Designing a minibinder against the bacterial UPF0235 protein A2539_02170

Target sequence: MIIEIKVIPNARKNEIKEENGKYKIYLNAPAVDGKANKKLIEFLAEHYKVRKSAIFIRRGEKSRHKVIQIID

Starting binder sequence: MSPLERYRRGARRYRRRFNRSLRRIRRAAERGDEEEFDRYGEEFLDEMMRMADRFLEEFEDFEEIYEEFEDFMEEMLERYRRLLRLLKRVNQ

Backbone model:
């Protein structure tokens, strides 16, 4: 499964909202490269009930606009 | 050196690194060692992410390179997917 997301940092809690076939991911984290990506992967793994090693950031390592692949 | 030759040389280096990583991950899967699998698997996926961003940034204007790159990424992900399935089978 492949999804396109926009990360919105500095949220009070982690949450995901769908809008017009795109996803907004609110993260309780600053917008930094490696640390934000790790928290994003943890959140998505919990949300989709898969292991962290099944979440691949396909595009957008350093961007708020990311393409995510859930490997199964 | 042409852009295609530059891409292919870089891709060969990454293939060697990914082959090594995938061998470690396979061994962890064969042992049913979820912690070791996850550690090396997350590392492998992080490296693939970094390669993808780097190569797409450099080569995004070259359609034929883009096609070869997408095929390479899909091959690596399919190999990894098989190892995820192997881990599940071993721990069944």
């Amino acid at each position: 499964m492949i999804i396109e997301i926009k990360v919105i940092p500095n949220a009070r809690k982690n949450e995901i909202k769908e809008e017009n076939g795109k996803y907004k991911i609110y993260l309780n984290a600053p917008a930094v490269d490696g640390k934000a990506n790790k928290k994003l992967i943890e959140f998505l793994a919990e949300h989709y009930k898969v292991r962290k090693s099944a979440i691949f950031i396909r595009r957008g390592e350093k961007s708020r606009h990311k393409v995510i692949q859930i490997i199964d | 050196m042409s852009p295609l030759e530059r891409y292919r040389r870089g891709a060969r280096r990454y293939r060697r690194r990914f082959n090594r990583s995938l061998r470690r991950i396979r061994r962890a899967a064969e042992r049913g060692d979820e912690e070791e699998f996850d550690r090396y698997g997350e590392e492998f996926l992080d490296e693939m992410m970094r390669m993808a961003d780097r190569f797409l940034e450099e080569f995004e204007d070259f359609e034929e390179i883009y096609e070869e790159f997408e095929d390479f990424m899909e091959e690596m992900l399919e190999r990894y997917r098989r190892l995820l399935r192997l881990l599940k089978r071993v721990n069944q």

All structures here are computed, and every effect on binding is judged from those models rather than measured.

1. Problem: The starting design is the first template, meaning the best design so far. Its Ser21 has no steady target contact, and its Leu84 rests against target Arg51 and Ile71. What comes of alanine in place of Ser21 and methionine in place of Leu84? Solution: The predicted effect is neutral, and the template stays. Ala21 makes no lasting contact, while Met84 keeps target Ile71 and trades Arg51 for Ala54, perhaps an even exchange.

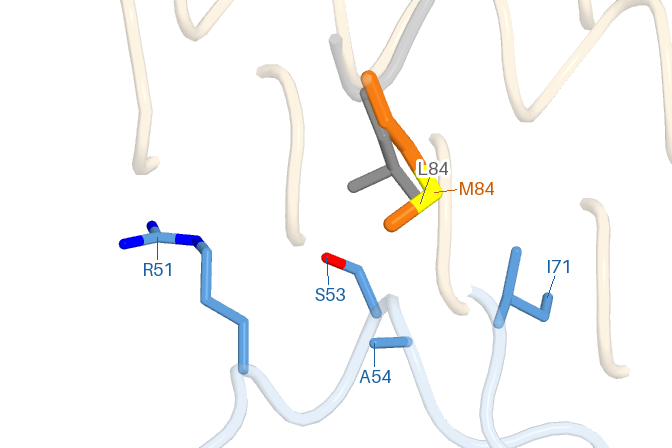
Methionine (orange) in place of binder Leu84 (gray), with target Arg51, Ser53, Ala54 and Ile71 in blue. Throughout, dashed lines are the polar contacts of just the one model drawn; the discussion ignores those that don't recur across predictions.

2. Problem: Binder Arg81, on helix 3, lies against target Ile71 and Asp72. How does valine in place of Arg81 fare? Solution: The calculation disfavors it, so it is dropped. Val81 reaches only target Ile71. Elsewhere, binder Glu70 loses its salt bridge to target Arg58, and packing on target Phe56 and Ile71 thins. The long arginine may help seat the whole helix.

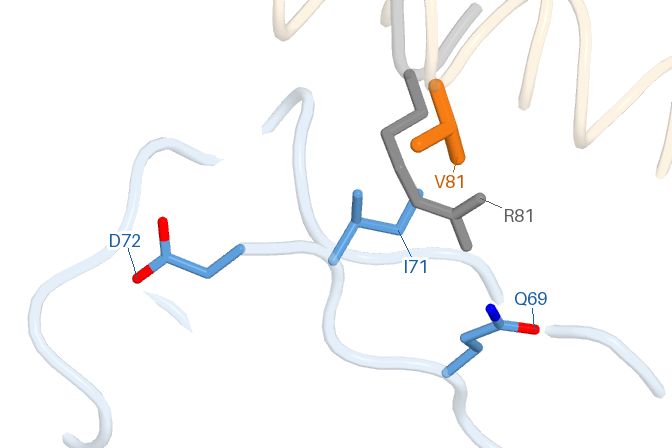
Valine in place of binder Arg81, with target Gln69, Ile71 and Asp72.

3. Problem: On helix 2, binder Met49 packs against target Ile57 and Glu61. What does glycine in place of Met49 do? Solution: It is predicted to diminish binding, and the template stands. Gly49 only grazes target Phe56, Ile57 and Glu61. Having no side chain probably costs both packing and helix stability.

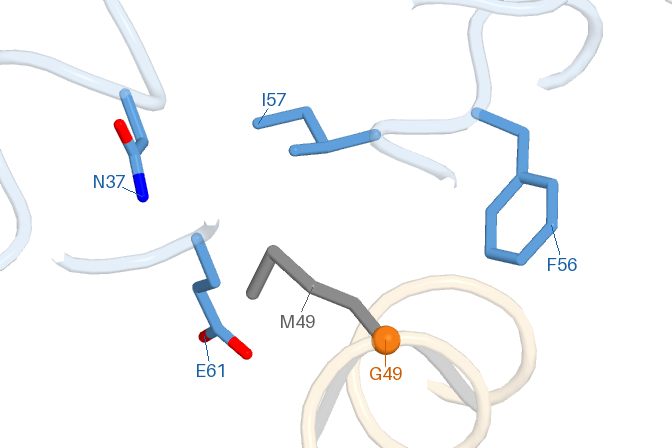
Glycine in place of binder Met49, with target Asn37, Phe56, Ile57 and Glu61.

4. Problem: Binder Tyr80, on helix 3, hydrogen-bonds to the backbone of target Ser53 and leans on that residue and Ile71. What follows from asparagine in place of Tyr80? Solution: A large predicted loss rules it out. The model cannot place this variant with confidence, so its contacts are unknown. Asparagine is probably too short to supply the ring's packing or reach the same backbone.

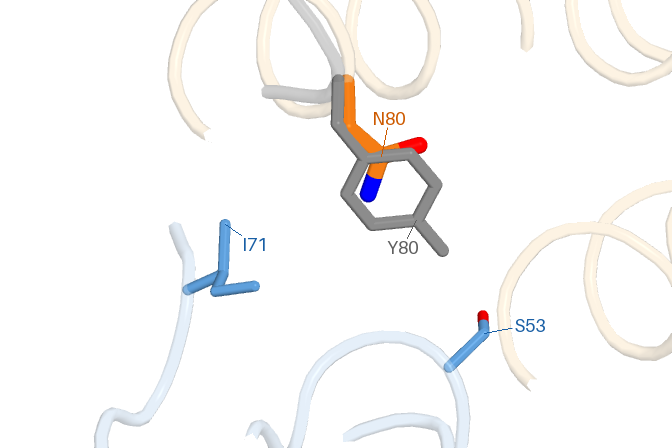
Asparagine in place of binder Tyr80, laid onto the template's pose, with target Ser53 and Ile71.

5. Problem: Binder Asp38, on helix 2, forms a salt bridge with target Arg51 and a hydrogen bond with target Ser53; binder Lys88 has no steady target partner. What about glutamate in place of Asp38 and asparagine in place of Lys88? Solution: The predicted effect is strongly negative, and neither is kept. No reliable arrangement of the complex emerges. The longer acid may fit this target loop poorly, but the variant cannot separate the two swaps.

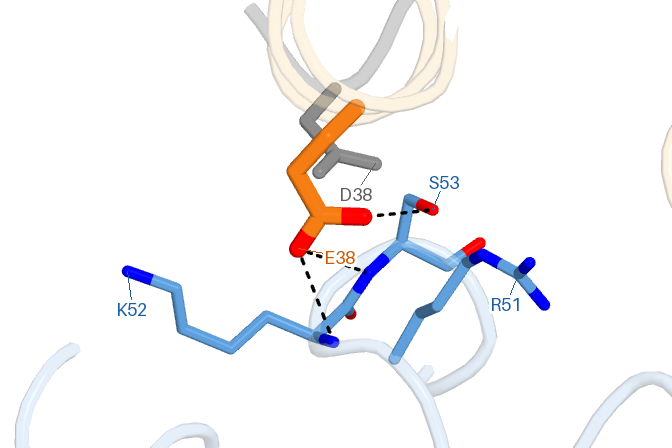
Glutamate in place of binder Asp38, with target Arg51, Lys52 and Ser53.

6. Problem: Binder Glu42, on helix 2, sits against target Lys52 and Ser53. What is the effect of methionine in place of Glu42? Solution: The swap is predicted to boost binding, and this variant becomes the template. Met42 touches the same residues, so the contacts alone do not explain the gain. A flexible nonpolar chain may lie more comfortably along the hydrocarbon part of the target lysine.

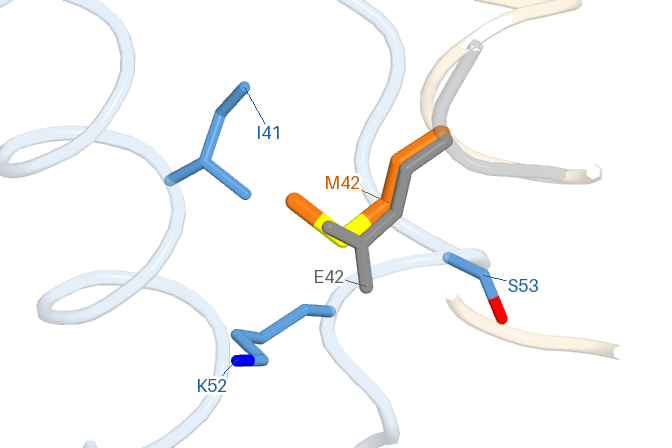
Methionine in place of binder Glu42, with target Ile41, Lys52 and Ser53.

7. Problem: Binder Met42 now covers target Lys52 and Ser53. How does histidine in place of Met42 compare? Solution: It is heavily disfavored by the calculation, so methionine stays. His42 merely brushes target Ile41 and Ser53 and no longer packs against Lys52. Its rigid polar ring seems unable to follow the loop as flexible methionine and glutamate do.

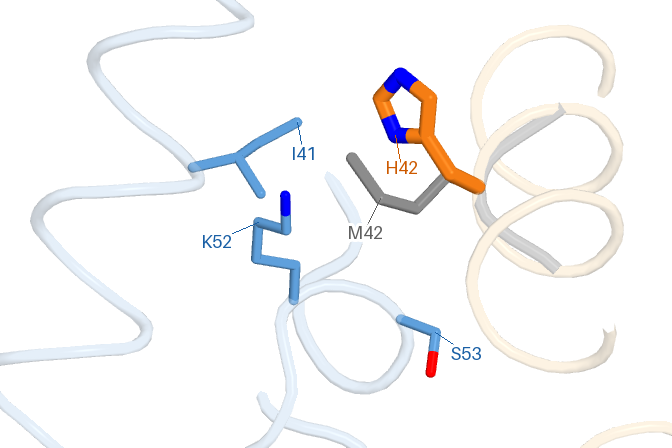
Histidine in place of binder Met42, with target Ile41, Lys52 and Ser53.

8. Problem: Binder Met49 contacts target Ile57 and Glu61, whereas Asp61, in a binder loop, has no steady target contact. What happens with alanine in place of Met49 and glycine in place of Asp61? Solution: The pair brings a predicted gain and enters the template. Ala49 keeps both target partners, and Gly61 gains none. Binder Arg50 now meets target Glu61, binder Asp53 packs against target Gly60, and binder Asp46 nears the like-charged Glu61. A methyl group may let the helix settle closer while preserving packing, or the glycine may relax the loop; neither swap can be credited alone.

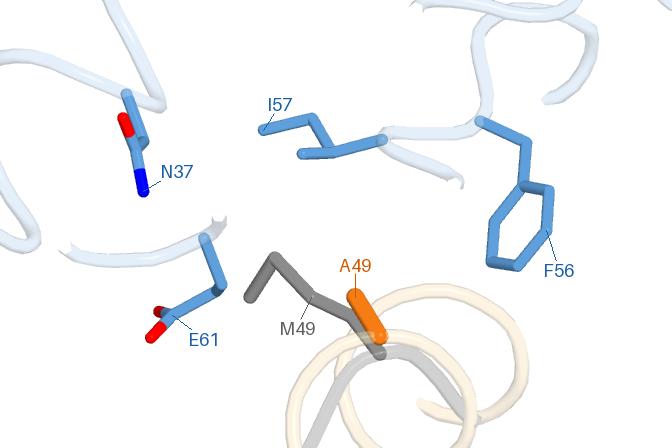
Alanine in place of binder Met49, with target Asn37, Phe56, Ile57 and Glu61.

9. Problem: Binder Asp53, on helix 2, hydrogen-bonds to the backbone of target Gly60, Glu61 and Lys62 and presses against Gly60 and the acidic Glu61. What does serine in place of Asp53 bring? Solution: The predicted effect is positive, and the swap is carried forward. The new serine only skims target Glu61 and Lys62. Relief from charge repulsion plausibly outweighs the lost hydrogen bonds.

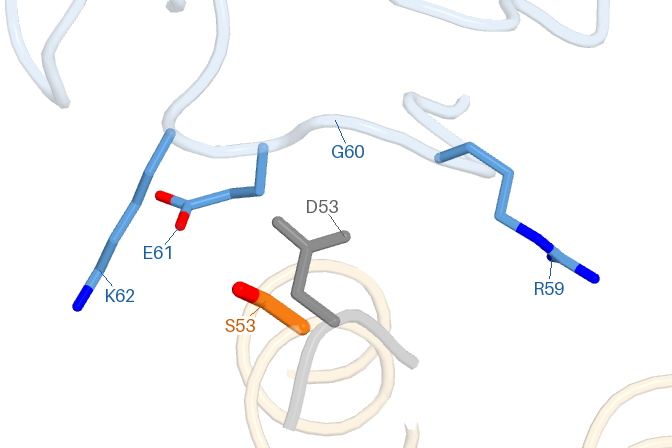
Serine in place of binder Asp53, with target Arg59, Gly60, Glu61 and Lys62.

10. Problem: Binder Glu70, on helix 3, forms salt bridges with Arg58 and Arg59 on a target strand. How does aspartate in place of Glu70 perform? Solution: The result is a predicted loss, and glutamate remains. Asp70 holds no steady contact with the target. Its charge is the same, but a chain one carbon shorter apparently cannot span the gap.

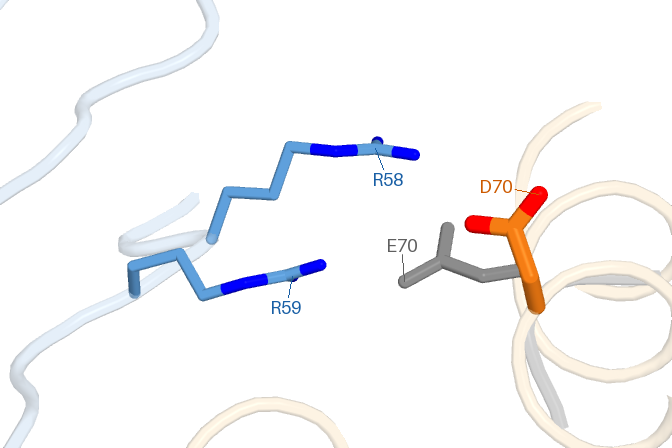
Aspartate in place of binder Glu70, with target Arg58 and Arg59.

11. Problem: Binder Leu84, on helix 3, still touches target Arg51 and Ile71. What does methionine in place of Leu84 do by itself? Solution: Predicted binding is essentially unchanged, and the template keeps leucine. Met84 again meets target Ala54 and Ile71, while binder Arg85 loses a hydrogen bond to the backbone of target Asp72. Either nonpolar side chain seems to serve here.

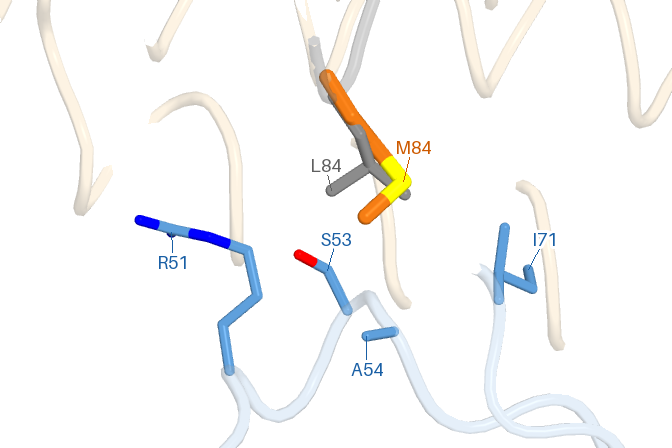
Methionine in place of binder Leu84, with target Arg51, Ser53, Ala54 and Ile71.

12. Problem: Binder Phe37, on helix 2, makes only glancing contact with target Ser53. What results from arginine in place of Phe37? Solution: It is predicted to diminish binding sharply and is discarded. The binder's position becomes uncertain, and so faint a contact does not explain the loss. Phenylalanine may support the binder's own fold, or the new charge may repel target Arg51.

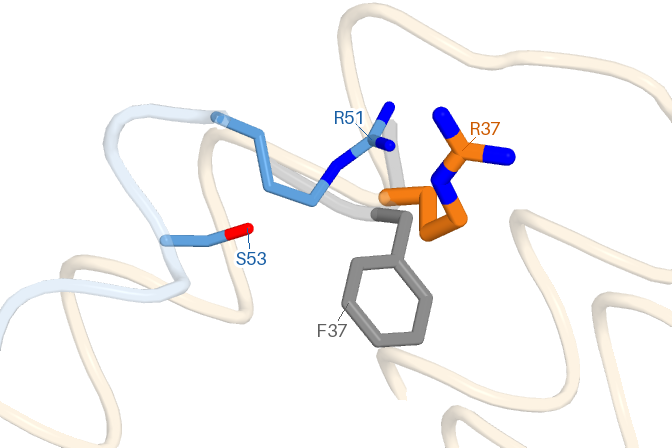
Arginine in place of binder Phe37, laid onto the template's pose, with target Arg51 and Ser53.

13. Problem: Binder Ala49 rests on target Ile57 and Glu61. What about tyrosine in place of Ala49? Solution: The predicted effect is negative, so alanine stays. Tyr49 leaves target Ile57, lies against Arg58, Arg59 and Glu61, and hydrogen-bonds to the Glu61 backbone. Meanwhile binder Leu56 and Glu70 lose target Arg59, and binder Arg50 loses target Glu61. The bulky ring appears to win its contacts at its neighbors' expense.

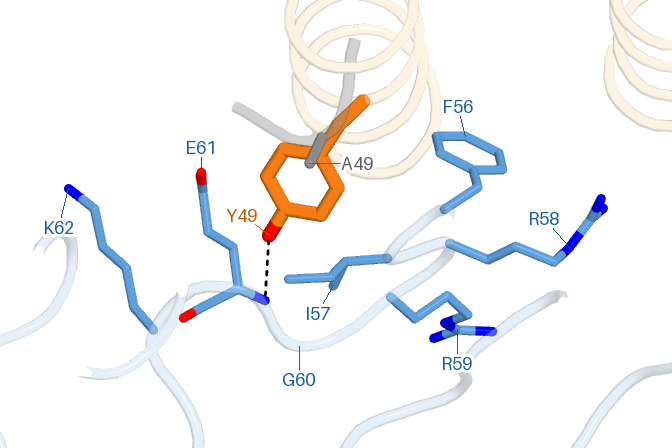
Tyrosine in place of binder Ala49, with the target stretch from Phe56 to Lys62.

14. Problem: Binder Asp38 pairs with target Arg51, and both packs against and hydrogen-bonds to target Ser53. How does glutamate in place of Asp38 fare alone? Solution: It is disfavored by the calculation and set aside. Glu38 hydrogen-bonds to target Ser53 and the Lys52 backbone, but the salt bridge to Arg51 is gone. The extra carbon probably carries the charge past its partner.

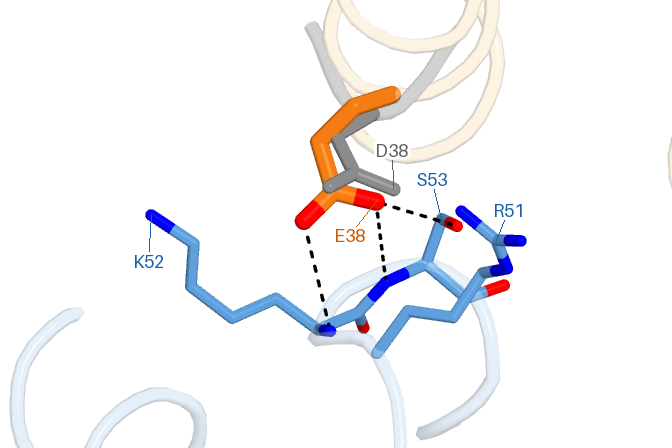
Glutamate in place of binder Asp38, with target Arg51, Lys52 and Ser53.

15. Problem: Binder Met48, on helix 2, lies against the ring of target Phe56. What comes of aspartate in place of Met48? Solution: The predicted loss is large, and the template is unchanged. The model finds no dependable placement for the variant. Burying a short, charged side chain beside an aromatic ring is likely to be costly.

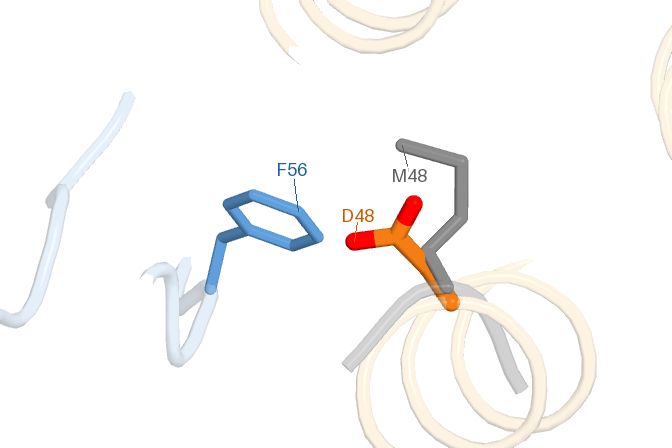
Aspartate in place of binder Met48, with target Phe56.

16. Problem: Binder Asp38 engages target Arg51 and Ser53, and binder Glu70 pairs with target Arg58 and Arg59. What happens with histidine in place of Asp38 and glycine in place of Glu70? Solution: The calculation strongly disfavors the pair, and neither is adopted. The modelled complex is too uncertain to show contacts. Removing acids that face the target's arginines is a likely cause, though each swap's share is unknown.

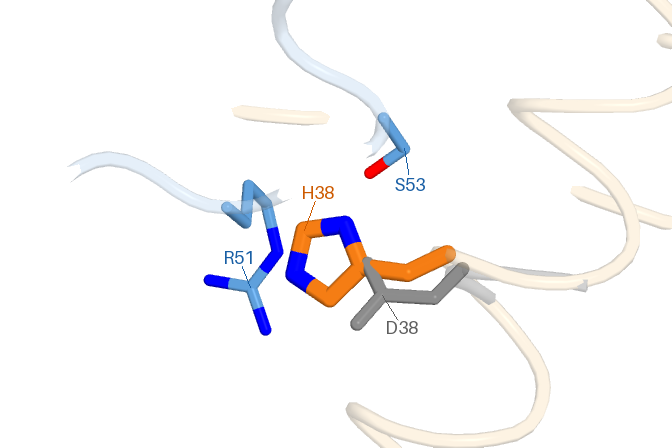
Histidine in place of binder Asp38, laid onto the template's pose, with target Arg51 and Ser53.

The best design overall is variant 9, which carries Met42, Ala49, Ser53 and Gly61 and shows a large predicted gain over the start, with a confidently modelled interface.

Final binder sequence: MSPLERYRRGARRYRRRFNRSLRRIRRAAERGDEEEFDRYGMEFLDEMARMASRFLEEFEGFEEIYEEFEDFMEEMLERYRRLLRLLKRVNQ

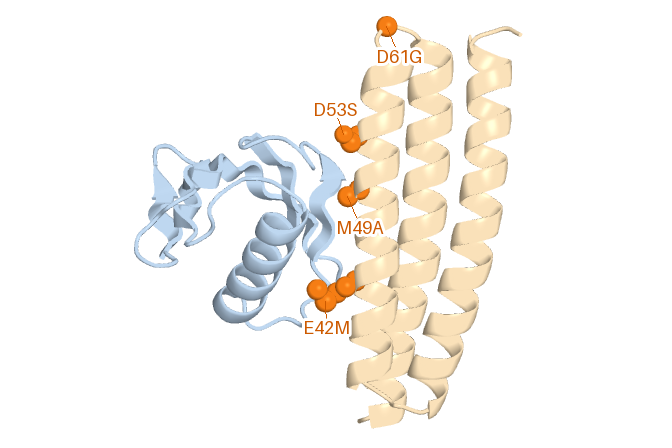
The final complex, with the target pale blue, the binder pale orange and the side chains that differ from the start as orange spheres.

Against this target, the predictions favor a nonpolar center on binder helices 2 and 3. Binder Leu45, Met48, Met73 and Leu77 cover target Phe56. Binder Tyr80 spans target Ser53 and Ile71, the long binder Arg81 reaches target Ile71 and Asp72, and position 84 accepts leucine or methionine. Around this center, binder Glu34 and Asp38 pair with target Arg51, binder Glu70 with target Arg58 and Arg59, and binder Glu74 with target Arg58. Length matters as well as charge: aspartate is favored at 38 and glutamate at 70.

Elsewhere on the binder, the predictions favor flexible methionine at 42, neutral serine at 53 beside target Glu61, and alanine at 49, although that swap is tested only alongside glycine at 61. They disfavor glycine or tyrosine at 49, histidine at 42, aspartate at 48, arginine at 37, and the shorter side chains tried at 80 and 81.